The target is an OB-fold domain-containing protein from Hyphomicrobiales, and the sequence used here may represent just one domain of it.

Target sequence: MNDIPAKPLPEISDLTKPFWDATRAGELRMQKCSQCGHIRYPVGPVCTACLEPEHTWEKMSGKGKVLAHLVFHQVYHKAWAKDAPYSVIMVQLPEGPRMFSDIEDPAHRYKDADLVGREVEVQFRPMSPDIVLPWFKPVE

The site combined an exposed strand, His69 to His73, with a hydrophobic surface that included Leu70, Phe72, Met90 and Phe100, bordered by loops. The starting design, a 64-residue minibinder, paired its first strand with that target strand and laid two helices against the adjoining surface.

Starting binder: GPPPPYNVTIRFPDGTIIRISAPKKRVLYNEILRMLKKYVKDFNEEDIEQLERALRILFPDIDQ

Modelled complex:
């Protein structure tokens, strides 16, 4: 019997809570600066374009396109051992922000594929009572 | 024998394929960062922060 440790999960803070509330509701939301309209990710205390702290939480379409595909051929942590080779994609959202994400690939369909240029769509994976992770799946 | 290095393959929009072999997480991170800055248009501070966070998840036990 193999005991595989759980993958580490992000901590929720006062600053990040609205992002996680949104993913639990099946939505991808990001901070939109109230002063200049810049949409930022990851979650931060001030606008990266103009330093304004005031913002709203804008719903993203959940669509994107792969700009880069990274394949990690070796994994040294037992929580990731069954996932090697492990893919991370850099996704461009049409609203401006970019995200680094793994992909939903339980059958290892994409381990040898070039995913650059593929259209992708966000999925929401429950990981714990408090954490629903956004990750991306190629559009078929 | 010595521990195996970290190996990553990166594919970019122009068809470029970069293969990196690095002995430590920090070396791997710096090389990934350098290649992304070179081949991804307008790679910015937010992208850098996300890359760092993504790699900390993958390599939490190594500290490097």
């Amino acid at each position: 019997m193999n005991d595989i440790p759980a993958k580490p999960l992000p901590e929720i803070s006062d600053l990040t809570k609205p992002f996680w509330d949104a993913t639990r509701a099946g939505e991808l939301r990001m901070q939109k600066c109230s002063q200049c309209g810049h949409i930022r990710y990851p979650v931060g205390p001030v606008c990266t374009a103009c330093l304004e702290p005031e913002h709203t939480w804008e719903k993203m379409s959940g669509k994107g396109k792969v700009l880069a595909h990274l394949v990690f051929h070796q994994v040294y942590h037992k929580a990731w051992a069954k996932d090697a080779p492990y893919s991370v994609i850099m996704v461009q959202l049409p609203e401006g922000p970019r995200m680094f994400s793994d992909i939903e690939d339980p059958a290892h369909r994409y381990k040898d594929a070039d995913l650059v240029g593929r259209e992708v769509e966000v999925q929401f994976r429950p990981m714990s009572p408090d954490i629903v992770l956004p990750w991306f799946k190629p559009v078929e | 024998g010595p521990p195996p290095p970290y190996n990553v393959t990166i594919r970019f929009p122009d068809g470029t394929i970069i293969r990196i072999s690095a002995p430590k997480k920090r070396v791997l991170y710096n090389e990934i960062l350098r290649m992304l800055k070179k081949y991804v248009k307008d790679f910015n501070e937010e992208d850098i922060e996300q890359l760092e966070r993504a790699l900390r998840i993958l390599f939490p036990d190594i500290d490097q």

All the structures and binding changes described here were predicted by computation, and none was observed experimentally. Each variant was compared with the baseline, the best design up to that point, and every mutation was in the binder.

The first variant combined isoleucine 57 to tryptophan with leucine 58 to phenylalanine, and its predicted binding tied with the baseline. Both positions, in the second helix, gave up contact with target Trp80. The tryptophan reached the target's Lys7, Leu9, Met127 and Leu133, while the phenylalanine kept Tyr86 and traded Phe72 for Val88 and Asp102. The larger rings seemed simply to exchange one set of neighbours for another.

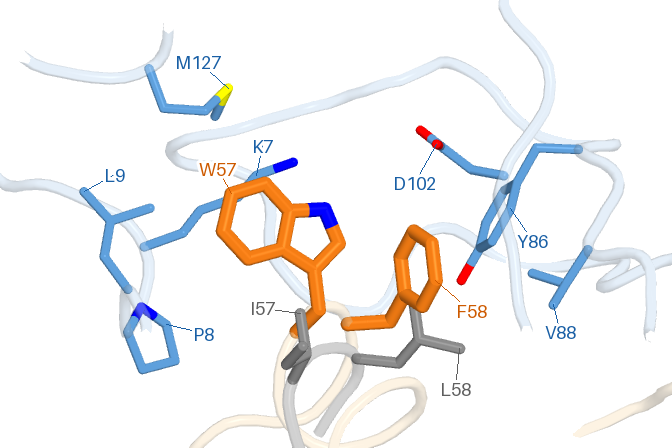
Isoleucine 57 to tryptophan and leucine 58 to phenylalanine, with old side chains in gray, new ones in orange and target residues, including Leu9, Tyr86, Val88 and Met127, in blue. Only one of the repeated predictions is pictured each time, with dashes for its possible hydrogen bonds; the text follows the consensus of the predictions, so the two can differ.

I'd call leucine 28 to phenylalanine a predicted winner for binding. This position in the first helix lay against target Phe72 before and after, and an aromatic ring probably complemented that side chain better than leucine did. The binder's Asn7, Val8 and Glu46 also gained contacts with target Gln74, Val71 and Tyr41, respectively. This variant became the baseline.

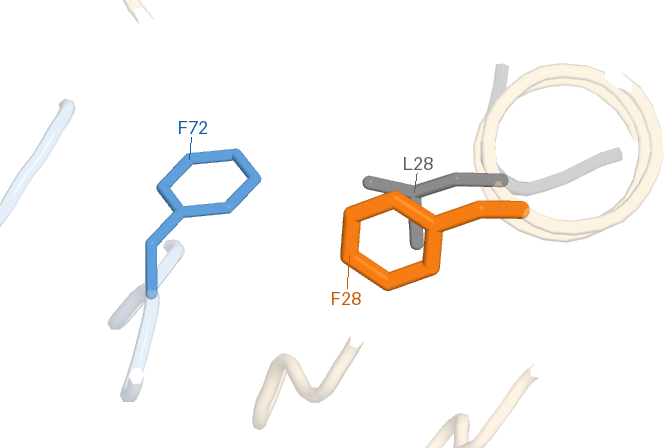
Leucine 28 to phenylalanine, beside target Phe72.

For aspartate 42 to glycine, the computed binding was essentially unaltered. This loop residue hydrogen-bonded to target Arg98 through its backbone, which glycine could do as well.

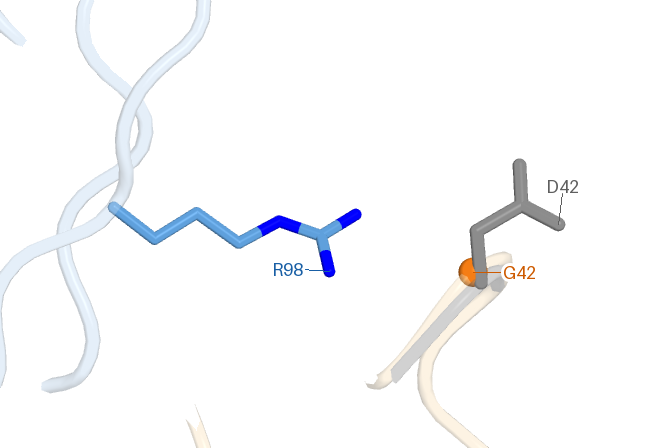
Aspartate 42 to glycine, with target Arg98.

The glutamine 50 to alanine variant was modelled as about equivalent to the baseline. From the second helix, glutamine had touched the target's Tyr41, Pro42, Met99 and Phe100 and hydrogen-bonded to the backbone of Arg98 and Phe100. Alanine lost those bonds and the Met99 contact, while the binder's Glu46 gained a hydrogen bond to target His38. Glutamine's bonds were apparently dispensable, or offset elsewhere.

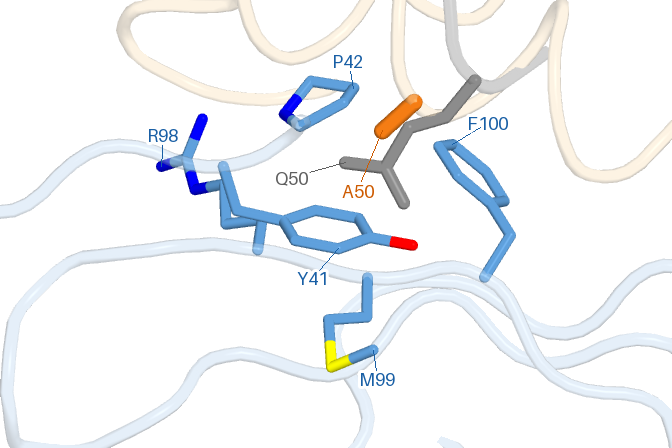
Glutamine 50 to alanine, among target Tyr41, Pro42, Arg98, Met99 and Phe100.

Introducing isoleucine 32 to methionine with glutamine 50 to leucine lowered the predicted affinity. Methionine kept the first helix's contact with target Phe72. Leucine touched much the same surface as glutamine but could not hydrogen-bond, and the binder's Leu36 and Phe43 lost touch with target Phe100. Because alanine had also given up the bonds, a poorly fitting leucine was a more plausible cause than their loss, though methionine might have contributed.

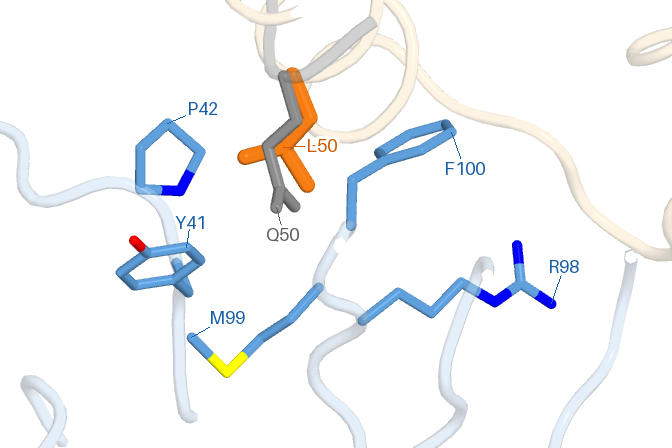
Glutamine 50 to leucine, with target Tyr41, Pro42, Arg98, Met99 and Phe100.

With tyrosine 6 to isoleucine and leucine 58 to tryptophan, the predicted advantage went to the baseline. Strand position 6 still touched target Tyr76. Tryptophan kept target Phe72 and left Tyr86 for Leu70, Val88 and Phe100, while the binder's Asn7 lost its side-chain hydrogen bond to target Gln74. The bulky ring may have disturbed the strand pairing, but the two mutations could not be separated.

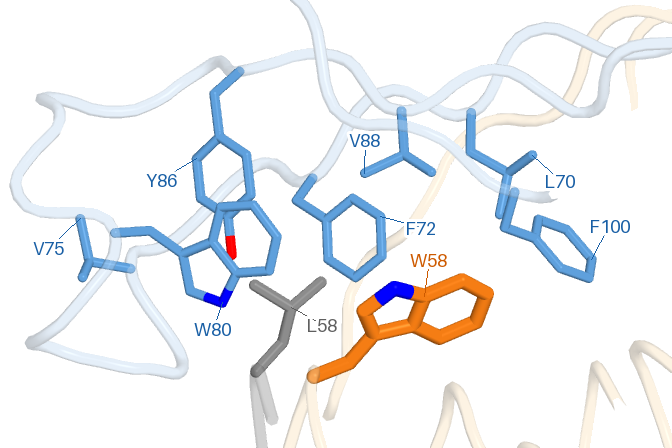
Leucine 58 to tryptophan, near target Leu70, Phe72, Tyr86, Val88 and Phe100.

I'd call glutamate 46 to glutamine neutral for predicted binding. This second-helix position still touched the target's Tyr41, Pro42 and Thr48, although the hydrogen bond to Thr48 disappeared. Neither that bond nor the negative charge seemed essential.

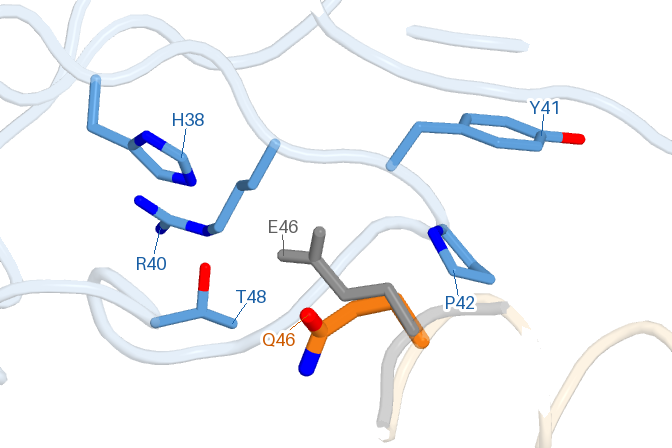
Glutamate 46 to glutamine, with target His38, Arg40, Tyr41, Pro42 and Thr48.

Asparagine 30 to glutamate together with glutamine 50 to alanine left computed binding about where it was. Position 30, in the first helix, made no lasting contact with the target in either form. Alanine again shed the hydrogen bonds while staying against target Tyr41, Pro42 and Phe100.

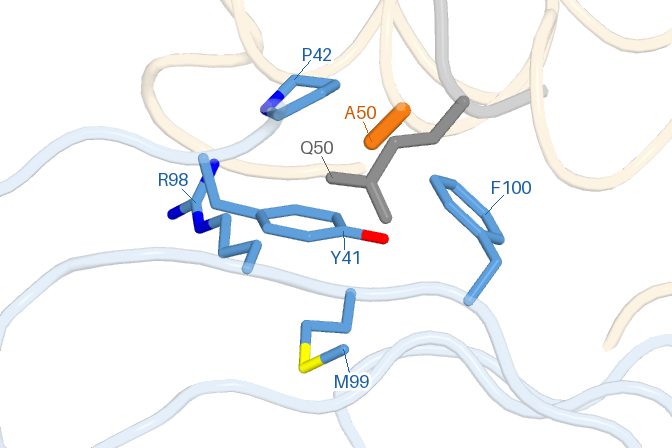
Glutamine 50 to alanine, shown with target Tyr41, Pro42, Arg98, Met99 and Phe100.

The variant carrying phenylalanine 12 to tyrosine and aspartate 47 to serine was predicted to be a weaker binder. In the strand, phenylalanine had rested against target Ala68, whereas tyrosine only grazed Leu67 and Val116. In the second helix, aspartate had touched target Met90 and formed a salt bridge with Arg98, which the short, uncharged serine could not replace. Losing the charge pair was a reasonable explanation, but neither mutation was tested alone.

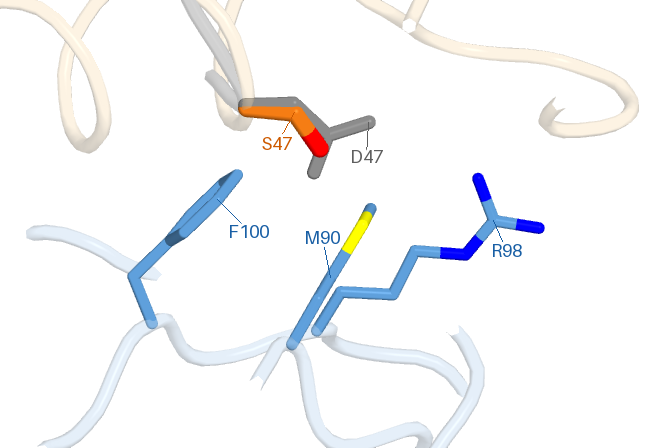
Aspartate 47 to serine, with target Met90, Arg98 and Phe100.

Introducing valine 40 to threonine kept the expected affinity roughly level. The two side chains have nearly the same shape, and this loop position stayed against target Met90, evidently tolerating a hydroxyl group.

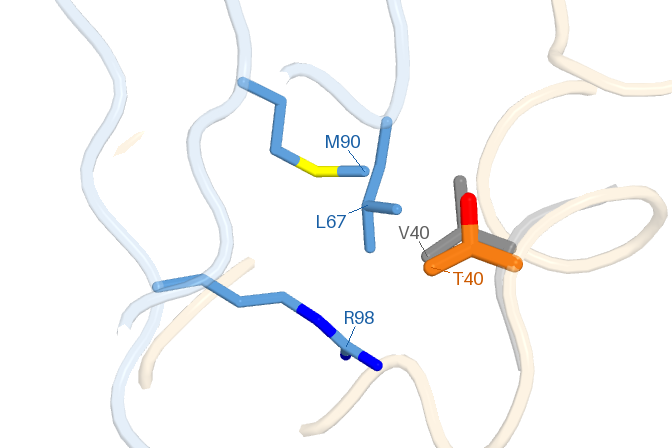
Valine 40 to threonine, near target Leu67, Met90 and Arg98.

Proline 4 to tyrosine plus asparagine 7 to serine produced a predicted tie. The loop proline had no stable contact, and tyrosine merely brushed target Gln74. Serine lost asparagine's side-chain interactions with target His73 and Gln74 but preserved the backbone pairing with His73, which was probably the more important feature.

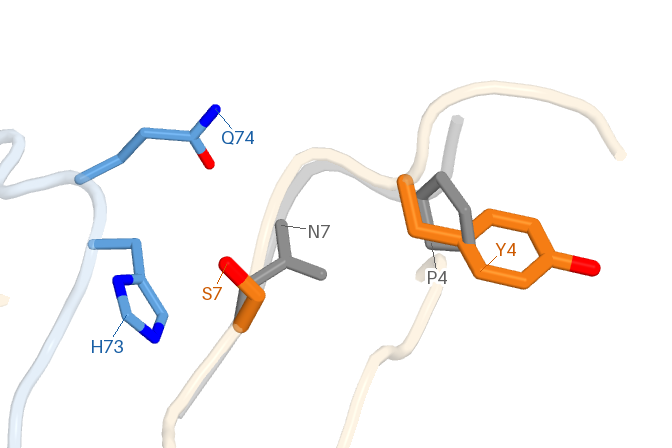
Proline 4 to tyrosine and asparagine 7 to serine, beside target His73 and Gln74.

I'd call arginine 11 to asparagine with lysine 41 to aspartate neutral in the model. Strand position 11 kept its backbone pairing with target His69 and its contact with Asp114, and loop position 41 kept its backbone hydrogen bond to target Arg98. Those bonds need no particular side chain, which could explain why the charge changes mattered so little.

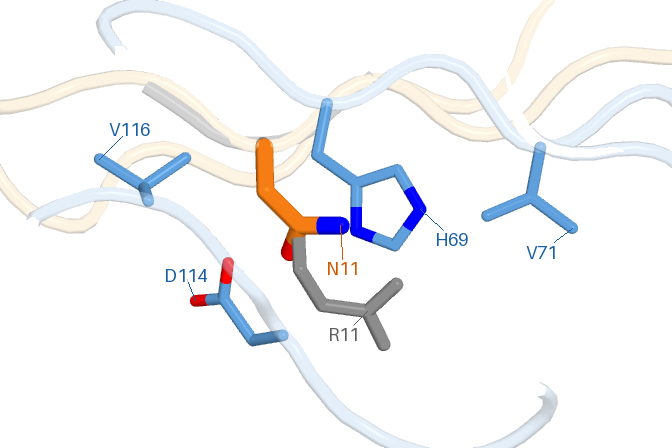
Arginine 11 to asparagine, with target His69, Val71, Asp114 and Val116.

For phenylalanine 28 to glycine with glutamine 50 to tyrosine, computed binding was far weaker. Glycine abandoned target Phe72, and the binder's Val8 lost target Leu70. Tyrosine retained most of glutamine's contacts, apart from the hydrogen bond to the backbone of target Arg98. Removing a ring that had helped earlier, in favor of a poor helix former, was a likely cause, although tyrosine's bulk could have added to the loss.

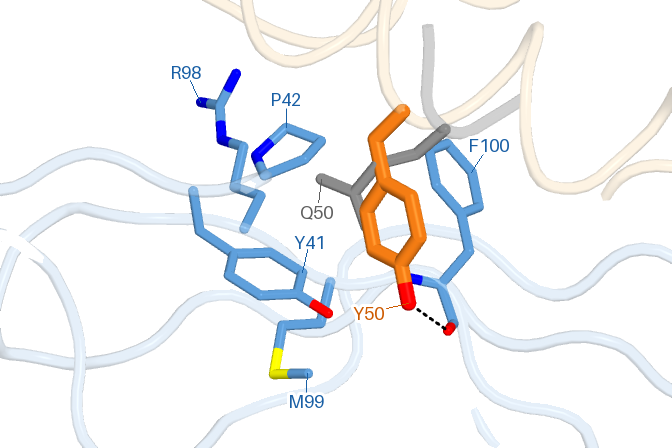
Glutamine 50 to tyrosine, among target Tyr41, Pro42, Arg98, Met99 and Phe100.

The variant with glutamine 50 to alanine and leucine 58 to lysine was predicted to be a stronger binder. Alanine touched target Tyr41 and Pro42, and the binder's Ala54 now reached target Phe100. Leucine 58 had contacted target Phe72 and Tyr86. Lysine instead lay along Trp80 and Tyr86 and formed salt bridges with the target's Asp83 and Asp102. Its hydrocarbon stem and charged tip suited this aromatic and acidic patch. Since alanine alone had been neutral, lysine probably supplied the gain, though it was never tried without alanine. Both mutations entered the baseline.

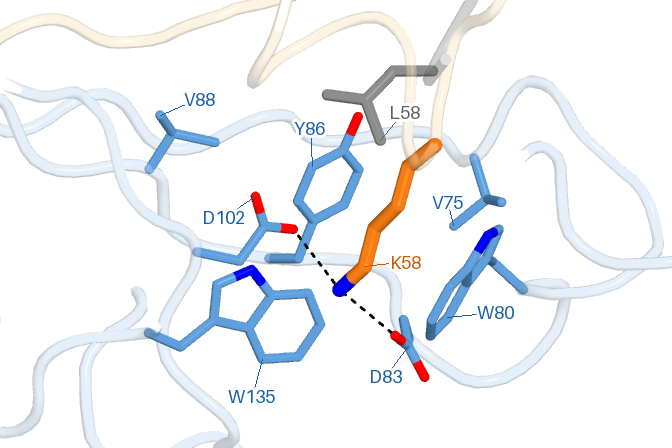
Leucine 58 to lysine, with target Trp80, Asp83, Tyr86 and Asp102.

Introducing glutamate 49 to proline and leucine 55 to glycine sharply lowered the predicted affinity. Position 49 lost its contact with target Pro42. Position 55 gave up hydrophobic contact with target Phe72 and Val88, leaving only a backbone hydrogen bond to Tyr86. Proline and glycine both tend to destabilize helices, so damage to the second helix may have compounded the lost packing, with each mutation's share unknown.

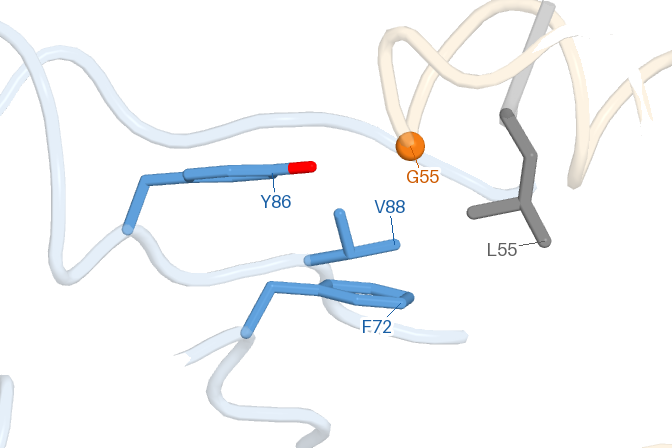
Leucine 55 to glycine, near target Phe72, Tyr86 and Val88.

Lysine 41 to tyrosine tied with the baseline in predicted binding. The loop's backbone hydrogen bond to target Arg98 persisted, and the ring found no partner on the target.

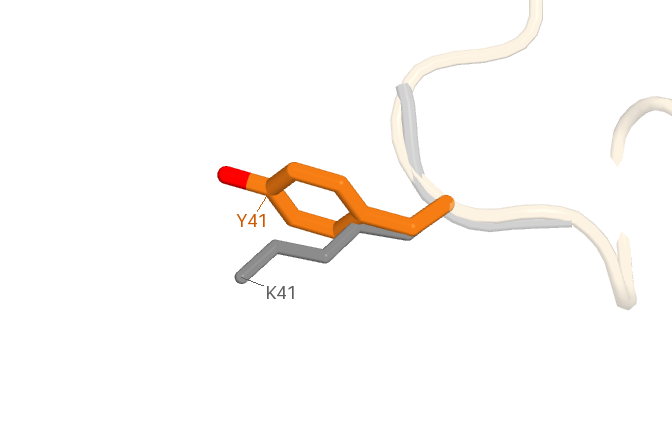
Lysine 41 to tyrosine, with no target residue close enough to be drawn.

I'd call lysine 41 to serine neutral for modelled binding. The same backbone bond to target Arg98 remained. With basic, acidic, aromatic and small residues all tolerated, this side chain appeared to contribute little.

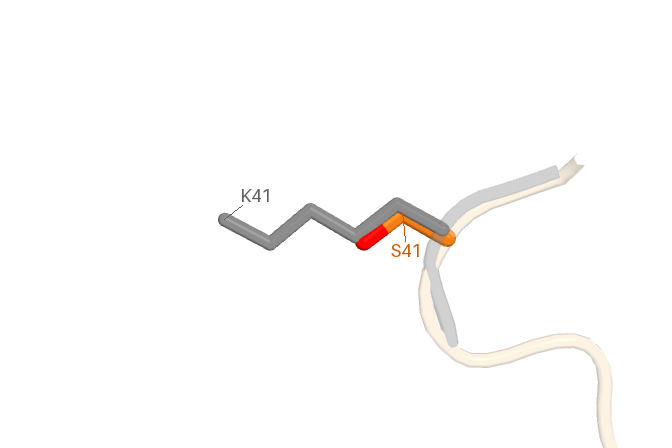
Lysine 41 to serine, with no target residue near enough to show.

For alanine 50 to leucine, computed binding was weaker. Leucine added target Arg98 and Phe100 to alanine's contacts with Tyr41 and Pro42, but the binder's Phe43 lost target Phe100 and its Glu46 lost the hydrogen bond to target His38. Here leucine was the only change, so the penalty was its own. Its branched, nonpolar side chain perhaps fitted poorly beside target backbone groups that glutamine could bond to and alanine could stay clear of.

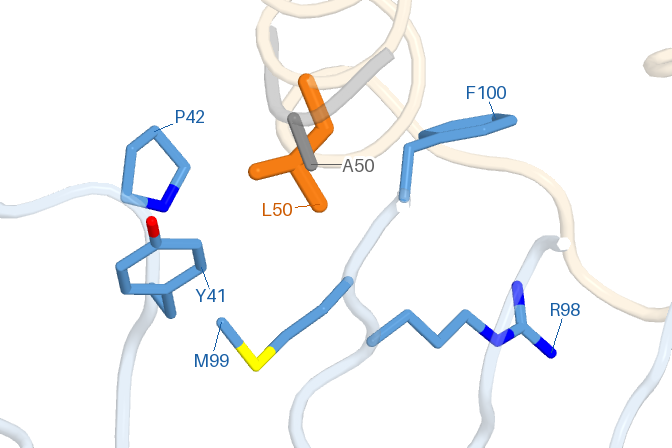
Alanine 50 to leucine, with target Tyr41, Pro42, Arg98, Met99 and Phe100.

The proline 2 to asparagine variant was predicted to be an equivalent binder. Neither residue at this position in the N-terminal loop made sustained contact with the target.

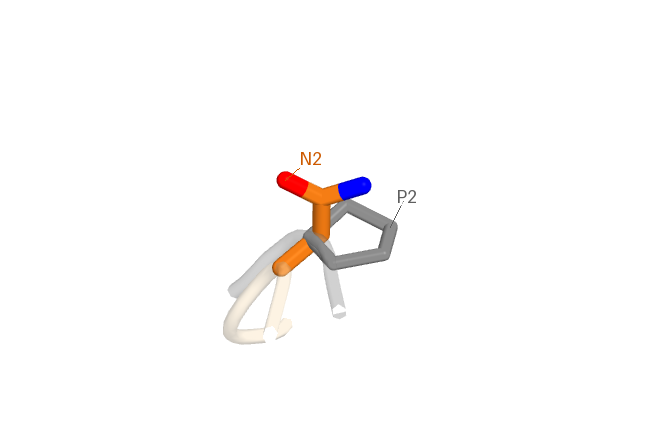
Proline 2 to asparagine, with no target residue within drawing range.

The best design overall carried leucine 28 to phenylalanine, glutamine 50 to alanine and leucine 58 to lysine. It was predicted to bind better than the starting design, with a confidently modelled interface.

Final binder: GPPPPYNVTIRFPDGTIIRISAPKKRVFYNEILRMLKKYVKDFNEEDIEALERALRIKFPDIDQ

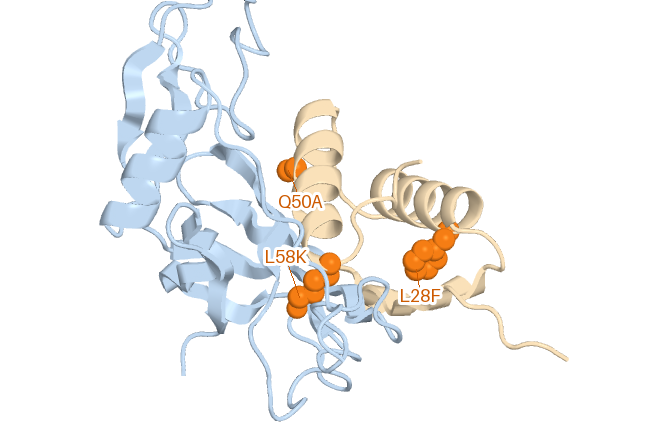
The final complex, with the target in pale blue, the binder in pale orange and side chains that differ from the start as orange spheres.

Taken together, the predictions favored a binder that paired its backbone at positions 7, 9 and 11 with target His73, Val71 and His69, and covered the neighbouring surface with hydrophobic side chains. Target Phe72 was best served by phenylalanine at binder position 28, with Ile32 and Leu55 alongside, while the binder's Leu36, Phe43 and Leu51 covered target Phe100. At the edges, the predictions favored lysine at 58, facing target Asp83 and Asp102, and were consistent with keeping aspartate at 47 opposite target Arg98. Position 50 accepted alanine or glutamine, and positions 2, 30, 41 and 42 tolerated the substitutions tried. The clearest thing to avoid was leucine at 50. Evidence from paired mutations also argued against tyrosine at 50, tryptophan at 58, and glycine or proline at the helical positions that face the target.